# Editing a minibinder against a Holliday junction resolvase

The target is a Holliday junction resolvase from Succinivibrionaceae, or possibly one domain of it. Enzymes of this kind cut four-way DNA junctions.

Target sequence: MVLIDLTLPPSANQRLIPYVINMTRRIIGIKDSPKYREWMEFEARKIKNEIQAPYAEPVYVYMEITFPDRRKRDLDNMAKPVCDVLKLAGIYDDDSLIEFLICRRLSPDKKLAGIRVGVWAVDEHNPLKEWSLENAD

Starting binder, 77 residues: GYILITMEFVLKGKIIIAKISADKKISKKQLENALEFFIKFNKSLNGYVYEVEDLKEISPNEYDVILKLKAKLKKKR

Here is the predicted structure of the unmutated complex.
């Protein structure tokens, strides 16, 4: 199991920019913006030193998202940035290993804004399965 | 390739009221696995067994679920 805290990514409209692939043939591509690339690399570097080996088996991904305010924001806009960071950090080799990804919105909080991410193997179950009764009331 | 599942829930005593949305159609098995995983990840909910009291499909790929506390899990030997 891997537990990770990330800062919020750049807004969705700041993640992609156009670029010229071939000026003569007028071919335009889309690439990650410098701001988005920098965010991904920064966050991936922070967690890369904490992993030993990538998952090579199906995984679940769970995210808890705290936005800084109550502005309307789609939760699904956070899934791709998180997956990009996890892949760049080497948590898994390919997004195809994700069985499902769960997103949950928490109450807004300016100081606690960010994303808490959990990753574990489908067969690993909940890592608290062995410790499920630490709160044994 | 993955199924994106969005969950929101409210805990009211021994009852969990959850709203679940997916970007693709999911099987009953996948829904059950997602709920089990969600409960086990949350500190306030793990260590308990919940039973589905009600499961209502609101629209394509959207569910309202009511879970009720049935038991407290015992420590493994």
């Amino acid at each position: 199991m891997v537990l990770i805290d990330l800062t919020l990514p750049p807004s969705a409209n700041q993640r992609l920019i156009p670029y010229v692939i071939n000026m003569t043939r007028r071919i335009i591509g889309i690439k990650d913006s410098p701001k988005y690339r920098e965010w991904m690399e920064f966050e991936a570097r922070k967690i890369k030193n904490e992993i030993q080996a990538p998952y090579a088996e199906p995984v679940y991904v769970y995210m808890e998202i705290t936005f800084p305010d109550r502005r309307k924001r789609d939760l699904d806009n956070m899934a791709k940035p998180v997956c990009d960071v996890l892949k760049l950090a080497g948590i898994y080799d390919d997004d195809s290993l994700i069985e499902f990804l769960i997103c949950r919105r928490l109450s807004p909080d300016k100081k606690l804004a960010g994303i808490r991410v959990g990753v574990w193997a489908v067969d690993e179950h909940n890592p608290l399965k062995e410790w499920s009764l630490e709160n044994a009331d | 390739g993955y199924i994106l599942i969005t969950m929101e829930f409210v805990l009211k005593g021994k009852i969990i009221i959850a709203k679940i949305s997916a970007d693709k159609k999911i099987s009953k098995k996948q829904l059950e696995n997602a709920l089990e995983f969600f409960i086990k990840f949350n500190k306030s909910l793990n260590g308990y067994v919940y039973e589905v009291e009600d499961l209502k499909e609101i629209s394509p790929n959207e569910y309202d679920v009511i879970l009720k506390l049935k038991a407290k899990l015992k420590k493994k030997r």

The site centres on the target strand running from Phe100 to Arg105, which pairs with the binder's first strand through backbone hydrogen bonds. Beside it, the target's Tyr60, Tyr62 and Trp120 offer an aromatic surface to the binder's helix, while the helical residues Leu75, Asp76, Ala79 and Cys83 meet the start of the binder's chain.

All structures and binding effects here are computed by a model, not measured. Each trial edits the incumbent, the best binder so far, and is compared with it.

Trial 1. Isoleucine goes in place of Leu4 and lysine in place of Leu45, and predicted affinity rises. Position 4, on the binder's first strand, touches the target's Asp76 and Ala79 with either side chain. On the helix, Leu45 has no lasting partner, whereas lysine forms a salt bridge with the target's Glu64. That charge pair is a plausible source of the gain, though the edits are not tested separately. Both carry forward.

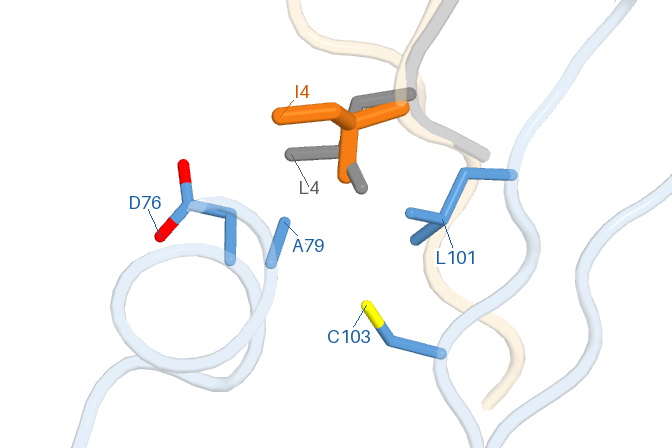
Isoleucine in place of Leu4 near the target's Asp76, Ala79, Leu101 and Cys103, with the old side chain gray, the new one orange and target residues blue. Here and below, any dashes link polar atoms that lie close in one sampled model; the text follows the consensus of the predictions, so the two can differ.

Trial 2. With tyrosine in place of Met7, the design is much less likely to bind, by the model. The methionine, on the first strand, lies against the target's Ile102 and shares a backbone hydrogen bond with Cys103. The variant has no reliable placement to inspect. A rigid ring may be hard to accommodate in this version of the interface, and the incumbent stands.

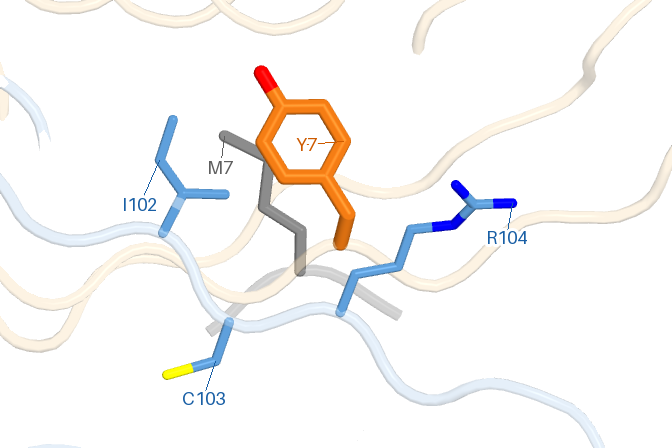
Tyrosine in place of Met7, with the target's Ile102, Cys103 and Arg104.

Trial 3. This trial puts phenylalanine in place of Tyr2, isoleucine in place of Phe9 and leucine in place of Phe41. The predicted effect is strongly positive. Position 2, in the opening loop, keeps the target's Cys83, Asp95, Ile98 and Leu101, and position 9 keeps Arg104. On the helix, Leu41 still meets the target's Tyr62 but trades Trp120 for Leu128 and Trp131. The binder shifts, and its Ser44 gains a hydrogen bond to the backbone of the target's Leu128. Smaller side chains may let it settle better, but no edit can be credited alone. All three are kept.

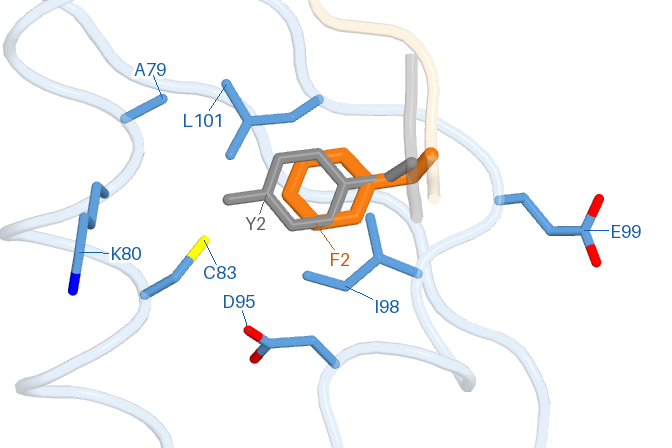
Phenylalanine in place of Tyr2, among target residues including Cys83, Asp95, Ile98 and Leu101.

Trial 4. Asparagine in place of Ile5 makes a far poorer predicted binder. Ile5 is central to the strand pairing: its backbone bonds to the target's Leu101 and Cys103, and its side chain rests on Phe100 and Ile102. The model cannot place the variant with confidence. A polar amide probably suits these greasy neighbours badly, and asparagine also favors strands less than isoleucine does.

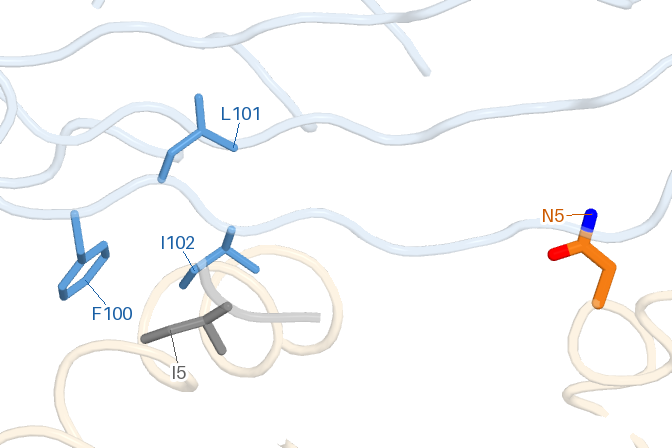
Asparagine in place of Ile5, laid onto the earlier design's pose beside the target's Phe100, Leu101 and Ile102.

Trial 5. Tyrosine takes the place of Glu8, and predicted affinity falls. The glutamate, on the first strand, forms a salt bridge with the target's Arg105, while the tyrosine leans on Leu75 instead. The binder's Ile3 and Asn33 also lose touch with the target's Phe100. The new hydrophobic contact seems not to repay these losses, so Glu8 stays.

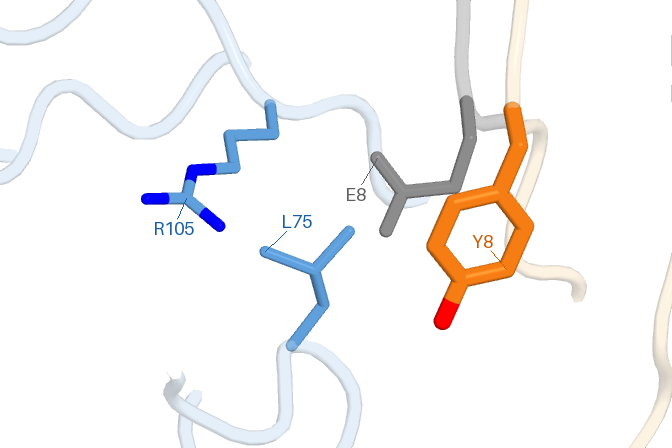
Tyrosine in place of Glu8, with the target's Leu75 and Arg105.

Trial 6. With arginine in place of Lys45, predicted affinity is essentially unchanged. In the incumbent's pose, the lysine only grazes the target's Glu64 and Ser132. Arginine makes a salt bridge with Glu64 and contacts Trp131, but also brings its positive charge near the target's Arg104. Attraction and repulsion may roughly cancel. The incumbent keeps its lysine.

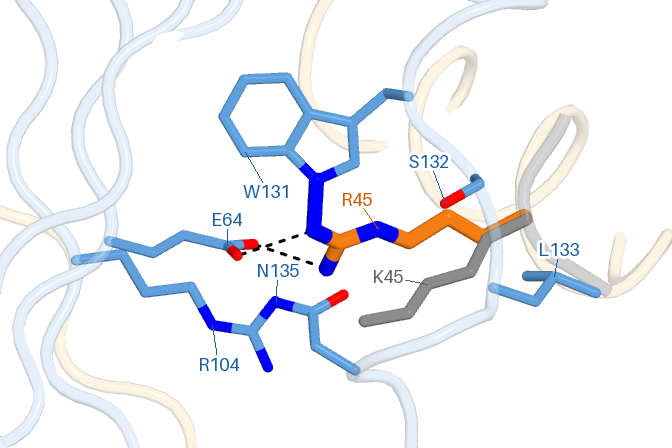
Arginine in place of Lys45, near target residues including Glu64, Arg104, Trp131 and Ser132.

Trial 7. The edits are methionine in place of Ile4, serine in place of Glu8 and asparagine in place of Ile9. Predicted affinity drops sharply. In the incumbent these strand residues meet the target's Asp76 and Ala79, Arg105, and Arg104, respectively. No dependable pose emerges for the variant. Losing a charge and two strand-favoring isoleucines could undermine the pairing, though the blame cannot be divided.

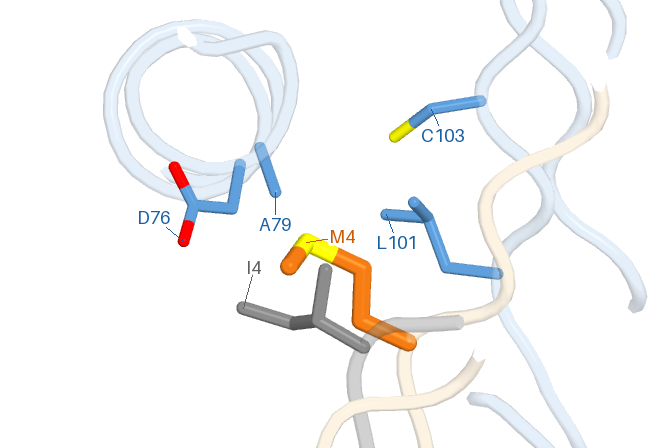
Methionine in place of Ile4, with the target's Asp76, Ala79, Leu101 and Cys103.

Trial 8. Valine goes in place of Ile5, and the predicted effect is negative. It preserves the backbone bonds to the target's Leu101 and Cys103 and the contact with Ile102, but no longer reaches Phe100. Valine is hydrophobic and branched like isoleucine, which may be why it costs less than asparagine. Even so, the missing carbon appears to matter, and Ile5 remains.

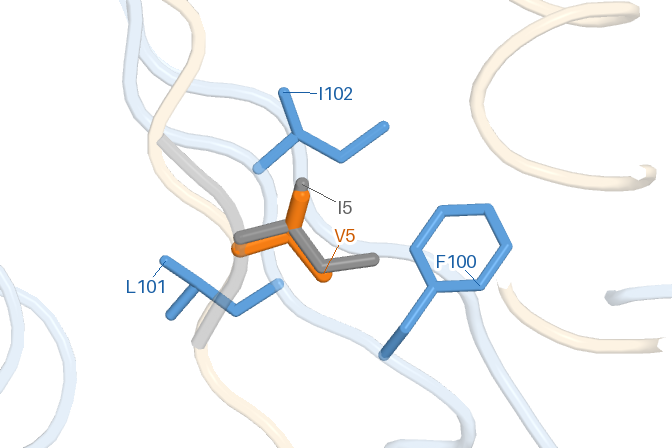
Valine in place of Ile5, with the target's Phe100, Leu101 and Ile102.

Trial 9. With methionine in place of Ile4, aspartate in place of Asn33 and phenylalanine in place of Leu41, predicted affinity is much lower. Met4 adds a contact with the target's Cys103, and position 33 on the helix still touches Phe100. Phe41 keeps the target's Tyr62 but exchanges Leu128 and Trp131 for Leu3, Glu64 and Trp120. The binder moves, bringing its Lys45 near the like-charged Arg116 of the target. The larger ring may push the helix into a poorer position, but either other edit could contribute.

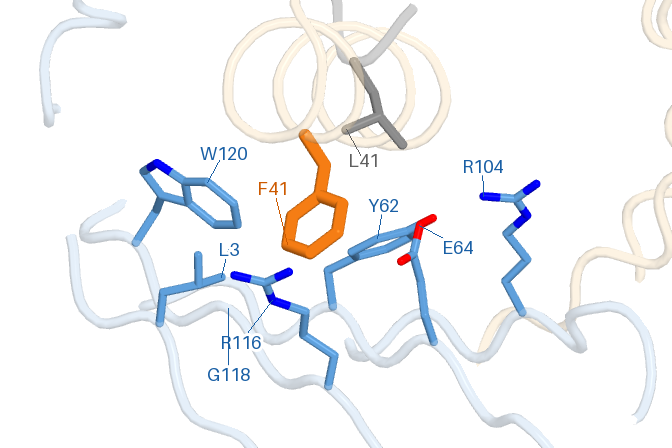
Phenylalanine in place of Leu41, among target residues including Leu3, Tyr62, Glu64 and Trp120.

Trial 10. Valine in place of Ile5, alanine in place of Phe37 and glutamate in place of Lys76 together leave the design far less likely to bind, by the model. Its position on the target becomes uncertain. In the incumbent, the helix residue Phe37 spans the target's Tyr62, Ile102, Trp120 and Leu128, which alanine is too small to do. The binder's Lys76, in a loop, has no consistent contact. Since valine alone costs less, removing the ring is a likely source of the extra damage.

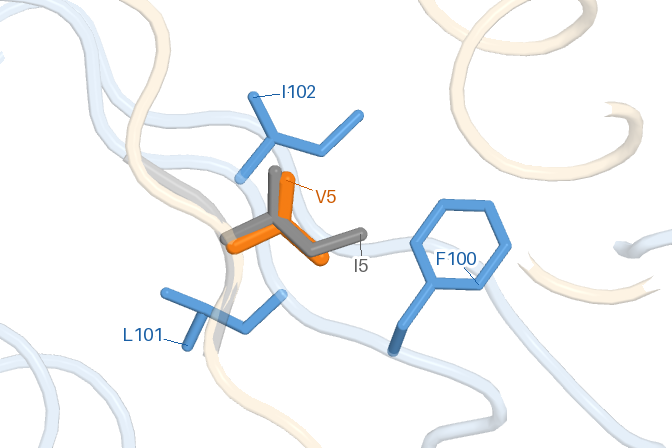
Valine in place of Ile5, beside the target's Phe100, Leu101 and Ile102.

Trial 11. Arginine goes in place of Thr6 and phenylalanine in place of Met7. The predicted effect is strongly negative. Thr6 normally rests against the target's Leu75 and Met7 against Ile102, but the variant yields no trustworthy arrangement. A long, charged side chain may fit poorly by the leucine, although the ring next door could also be responsible. Neither edit is kept.

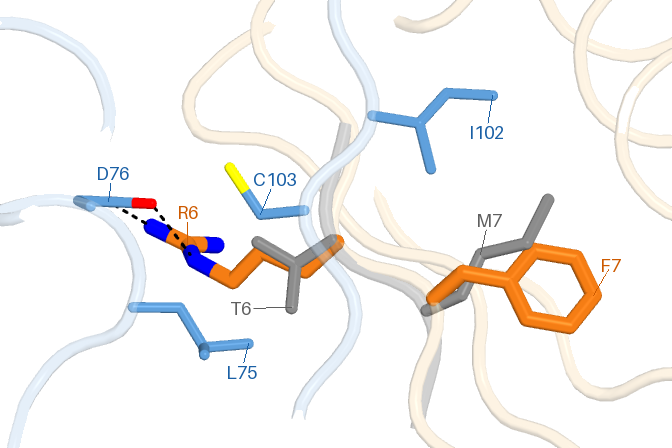
Phenylalanine in place of Met7 and arginine in place of Thr6, with the target's Leu75, Asp76, Ile102 and Cys103.

Trial 12. This trial has glutamate in place of Ile4 and methionine in place of both Ile5 and Lys75. Predicted affinity falls steeply, and the model finds no convincing pose. Glutamate would put a negative charge by the target's Asp76, and Met5 gives up the branched shape that sits on Phe100 and Ile102. Either seems a likelier cause than the edit to the binder's Lys75, a loop residue that only brushes the target's Ser132 and Ala136.

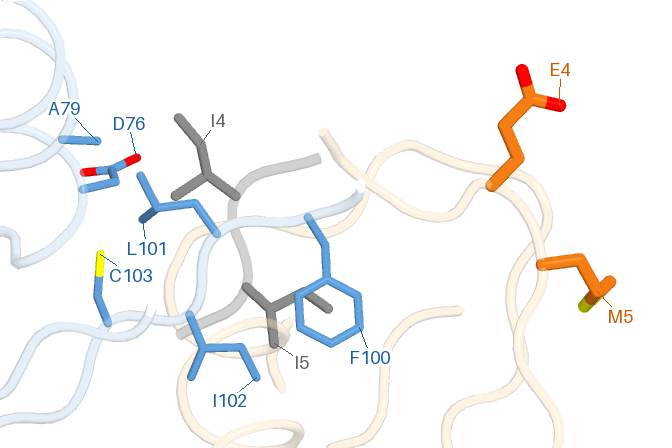
Methionine in place of Ile5 and glutamate in place of Ile4, laid onto the earlier design's pose near the target's Asp76, Ala79 and Phe100 through Cys103.

Trial 13. Tyrosine goes in place of Met7, now on the incumbent from trial 3, and predicted affinity is higher. Tyr7 keeps methionine's contacts, hydrogen-bonds to the target's Tyr62, lies against Cys103 and Arg104, and extends the backbone pairing to Arg105. As the pose shifts, the binder's Lys19 gains a salt bridge with the target's Asp76, while Glu8 loses its bridge to Arg105 but stays in contact. The same edit fares very badly in trial 2, so the intervening edits at positions 2, 9 and 41 evidently change its effect, perhaps by making room for the ring. Tyr7 carries forward.

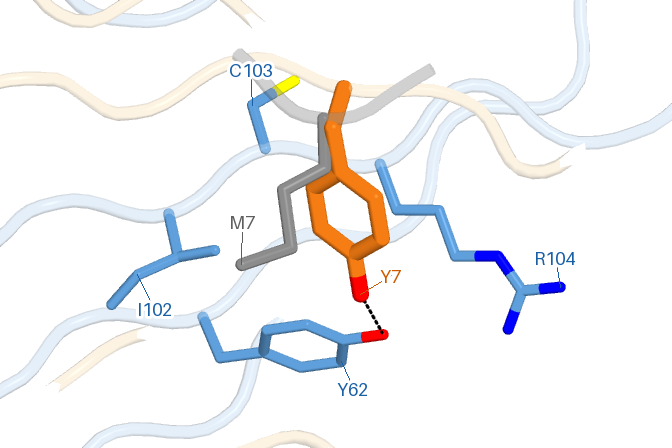
Tyrosine in place of Met7, with the target's Tyr62, Ile102, Cys103 and Arg104.

Trial 14. Leucine in place of both Phe2 and Ile4 gives a poorer predicted binder. Leu2 holds on to the target's Ile98 and Leu101 but loses Cys83. Leu4 touches the target's Asp76 and Ala79 as well as Leu101, isoleucine's partner in the current pose. The added contacts bring no net benefit, perhaps because leucine fills the space at position 2 less well than a ring. The incumbent is unchanged.

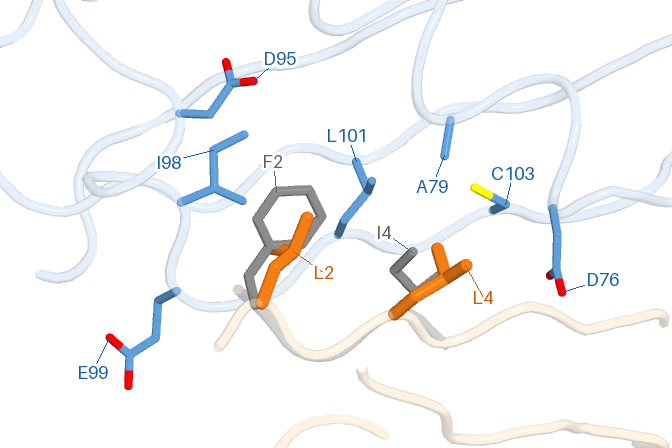
Leucine in place of Phe2 and Ile4, near target residues including Asp76, Ala79, Ile98 and Leu101.

Trial 15. With phenylalanine in place of Tyr7, aspartate in place of Ser44 and leucine in place of Tyr48, predicted affinity is lower. Lacking the hydroxyl, Phe7 cannot hydrogen-bond to the target's Tyr62, and in the shifted pose it also loses the backbone bond to Arg105. Asp44 drops serine's hydrogen bond, by now made to the target's Asn126. Leu48, on the third strand, gives up a contact with the target's Ala136 and a hydrogen bond to the backbone of Asp137. Any of these losses could explain the decline, and none of the edits is kept.

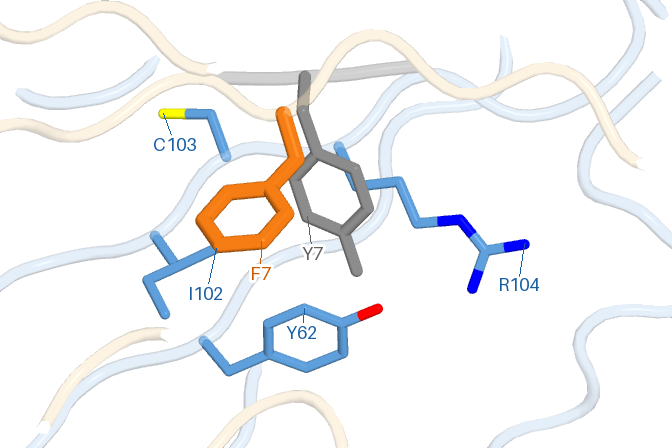
Phenylalanine in place of Tyr7, with the target's Tyr62, Ile102, Cys103 and Arg104.

Trial 16. Tyrosine goes in place of Phe2 and glutamate in place of Ser44, and the design is much less likely to bind, by the model. Phe2 sits among the target's Cys83, Ile98 and Leu101, and Ser44 bonds to Asn126, but the variant cannot be placed reliably. Earlier designs dock with Tyr2, which casts some suspicion on the longer, charged residue at 44 without settling the matter.

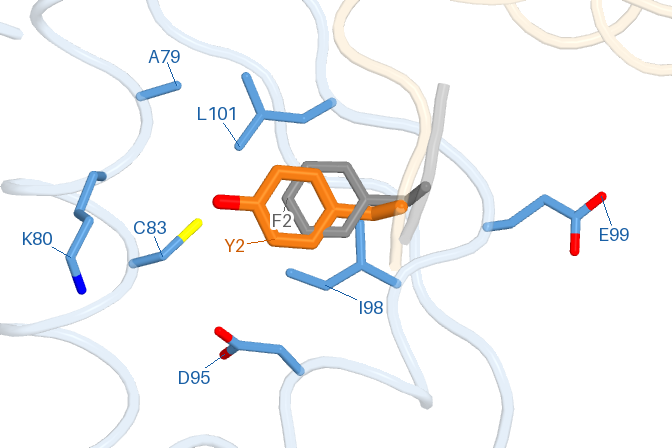
Tyrosine in place of Phe2, among target residues including Cys83, Ile98 and Leu101.

Trial 17. Leucine in place of Ser21 and glutamate in place of Ser44 have a large negative predicted effect. On the binder's second strand, Ser21 scarcely reaches the target's Asp76, whereas leucine presses against it. The pose shifts, and the binder's Lys19 loses its salt bridge to that aspartate, possibly because leucine crowds it. Glu44 still hydrogen-bonds to the target's Asn126, so the contacts reveal no clear fault there.

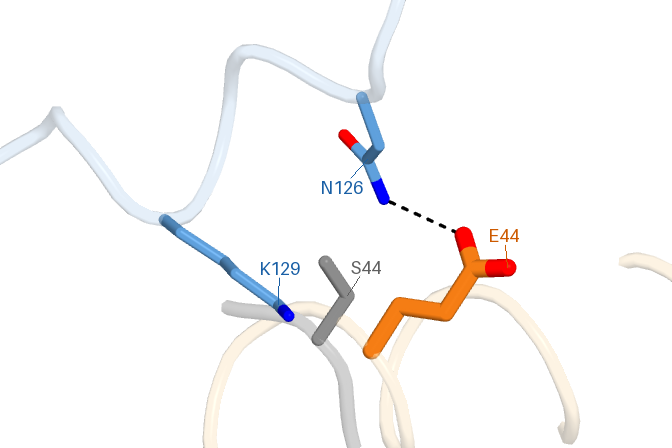
Glutamate in place of Ser44, with the target's Asn126 and Lys129.

Trial 18. The edits are threonine in place of Ile15, glutamate in place of Ser44 and aspartate in place of Ser59. The result is a much poorer predicted binder, with no well-defined pose. Ile15 and Ser59, on the second and third strands, make no persistent contact with the target. That points toward Glu44, the one edit at the interface, although the others could disturb the binder's own fold.

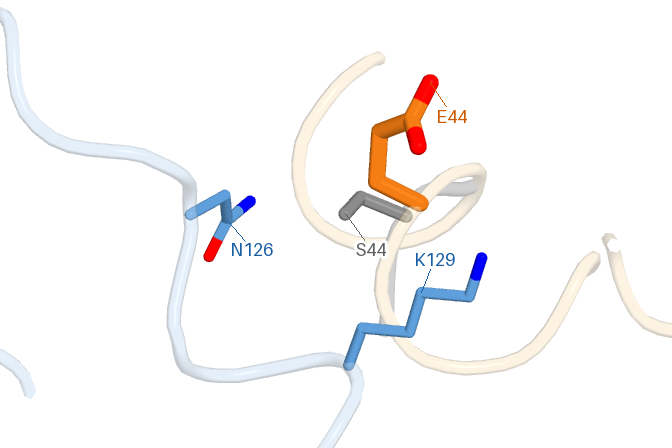
Glutamate in place of Ser44, laid onto the earlier design's pose beside the target's Asn126 and Lys129.

Trial 19. With tyrosine in place of Phe2, glutamate in place of Ser44 and isoleucine in place of Glu57, predicted affinity is far lower. Glu57, on the third strand, has no regular target partner, and replacing it does not rescue the pair from trial 16. The model again settles on no clear placement. Every variant carrying Glu44 does badly, though that edit is never tested alone.

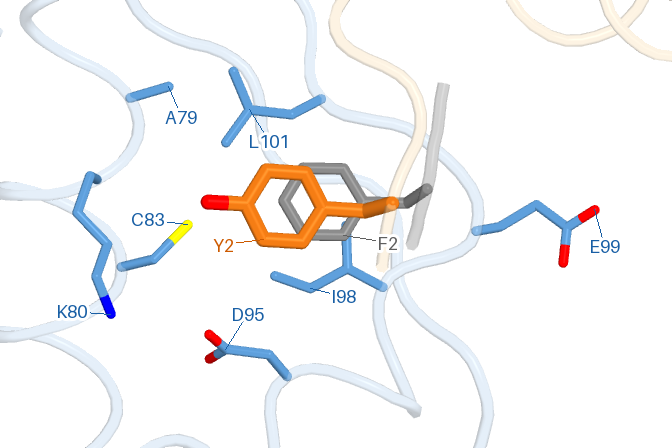
Tyrosine in place of Phe2, with nearby target residues including Cys83, Asp95, Ile98 and Leu101.

The best design overall comes from trial 13. It carries Phe2, Ile4, Tyr7, Ile9, Leu41 and Lys45 as its edits, has a confidently modelled interface, and is a far better predicted binder than the start.

Final sequence: GFIIITYEIVLKGKIIIAKISADKKISKKQLENALEFFIKLNKSKNGYVYEVEDLKEISPNEYDVILKLKAKLKKKR

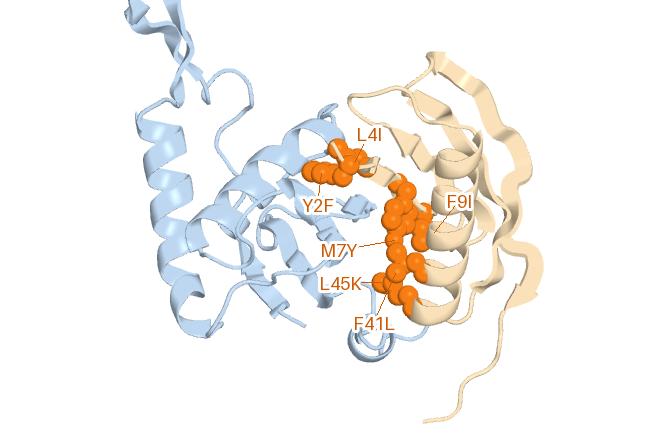
The whole final complex, with the target pale blue, the binder pale orange and side chains that differ from the start as orange spheres.

For this target, the predictions favor a binder strand whose positions 3, 5 and 7 pair with the backbone of the target's Leu101, Cys103 and Arg105. Isoleucine is preferred at 5, against the target's Ile102. Tyrosine at 7 adds a hydrogen bond to the target's Tyr62, but helps only in the design with Phe2, Ile9 and Leu41. The best design also has an aromatic ring at 2, isoleucines at 4 and 9, and glutamate at 8 beside the target's Arg105.

On the helix, the predictions favor hydrophobic cover for the target's aromatic surface and Ile102, supplied by Phe37 and the smaller Leu41. Lysine or arginine serves at 45, near the target's Glu64. Polar contacts complete the interface: the binder's Lys19, Ser44 and Tyr48 meet the target's Asp76, Asn126 and Asp137 backbone, respectively.

The clearest edits to avoid, by the model, are a polar or shorter side chain at 5 and tyrosine in place of Glu8. Evidence from combined edits also argues against an acidic residue at 4 or 44, alanine at 37, phenylalanine at 41 and bulkier side chains at 6 or 21.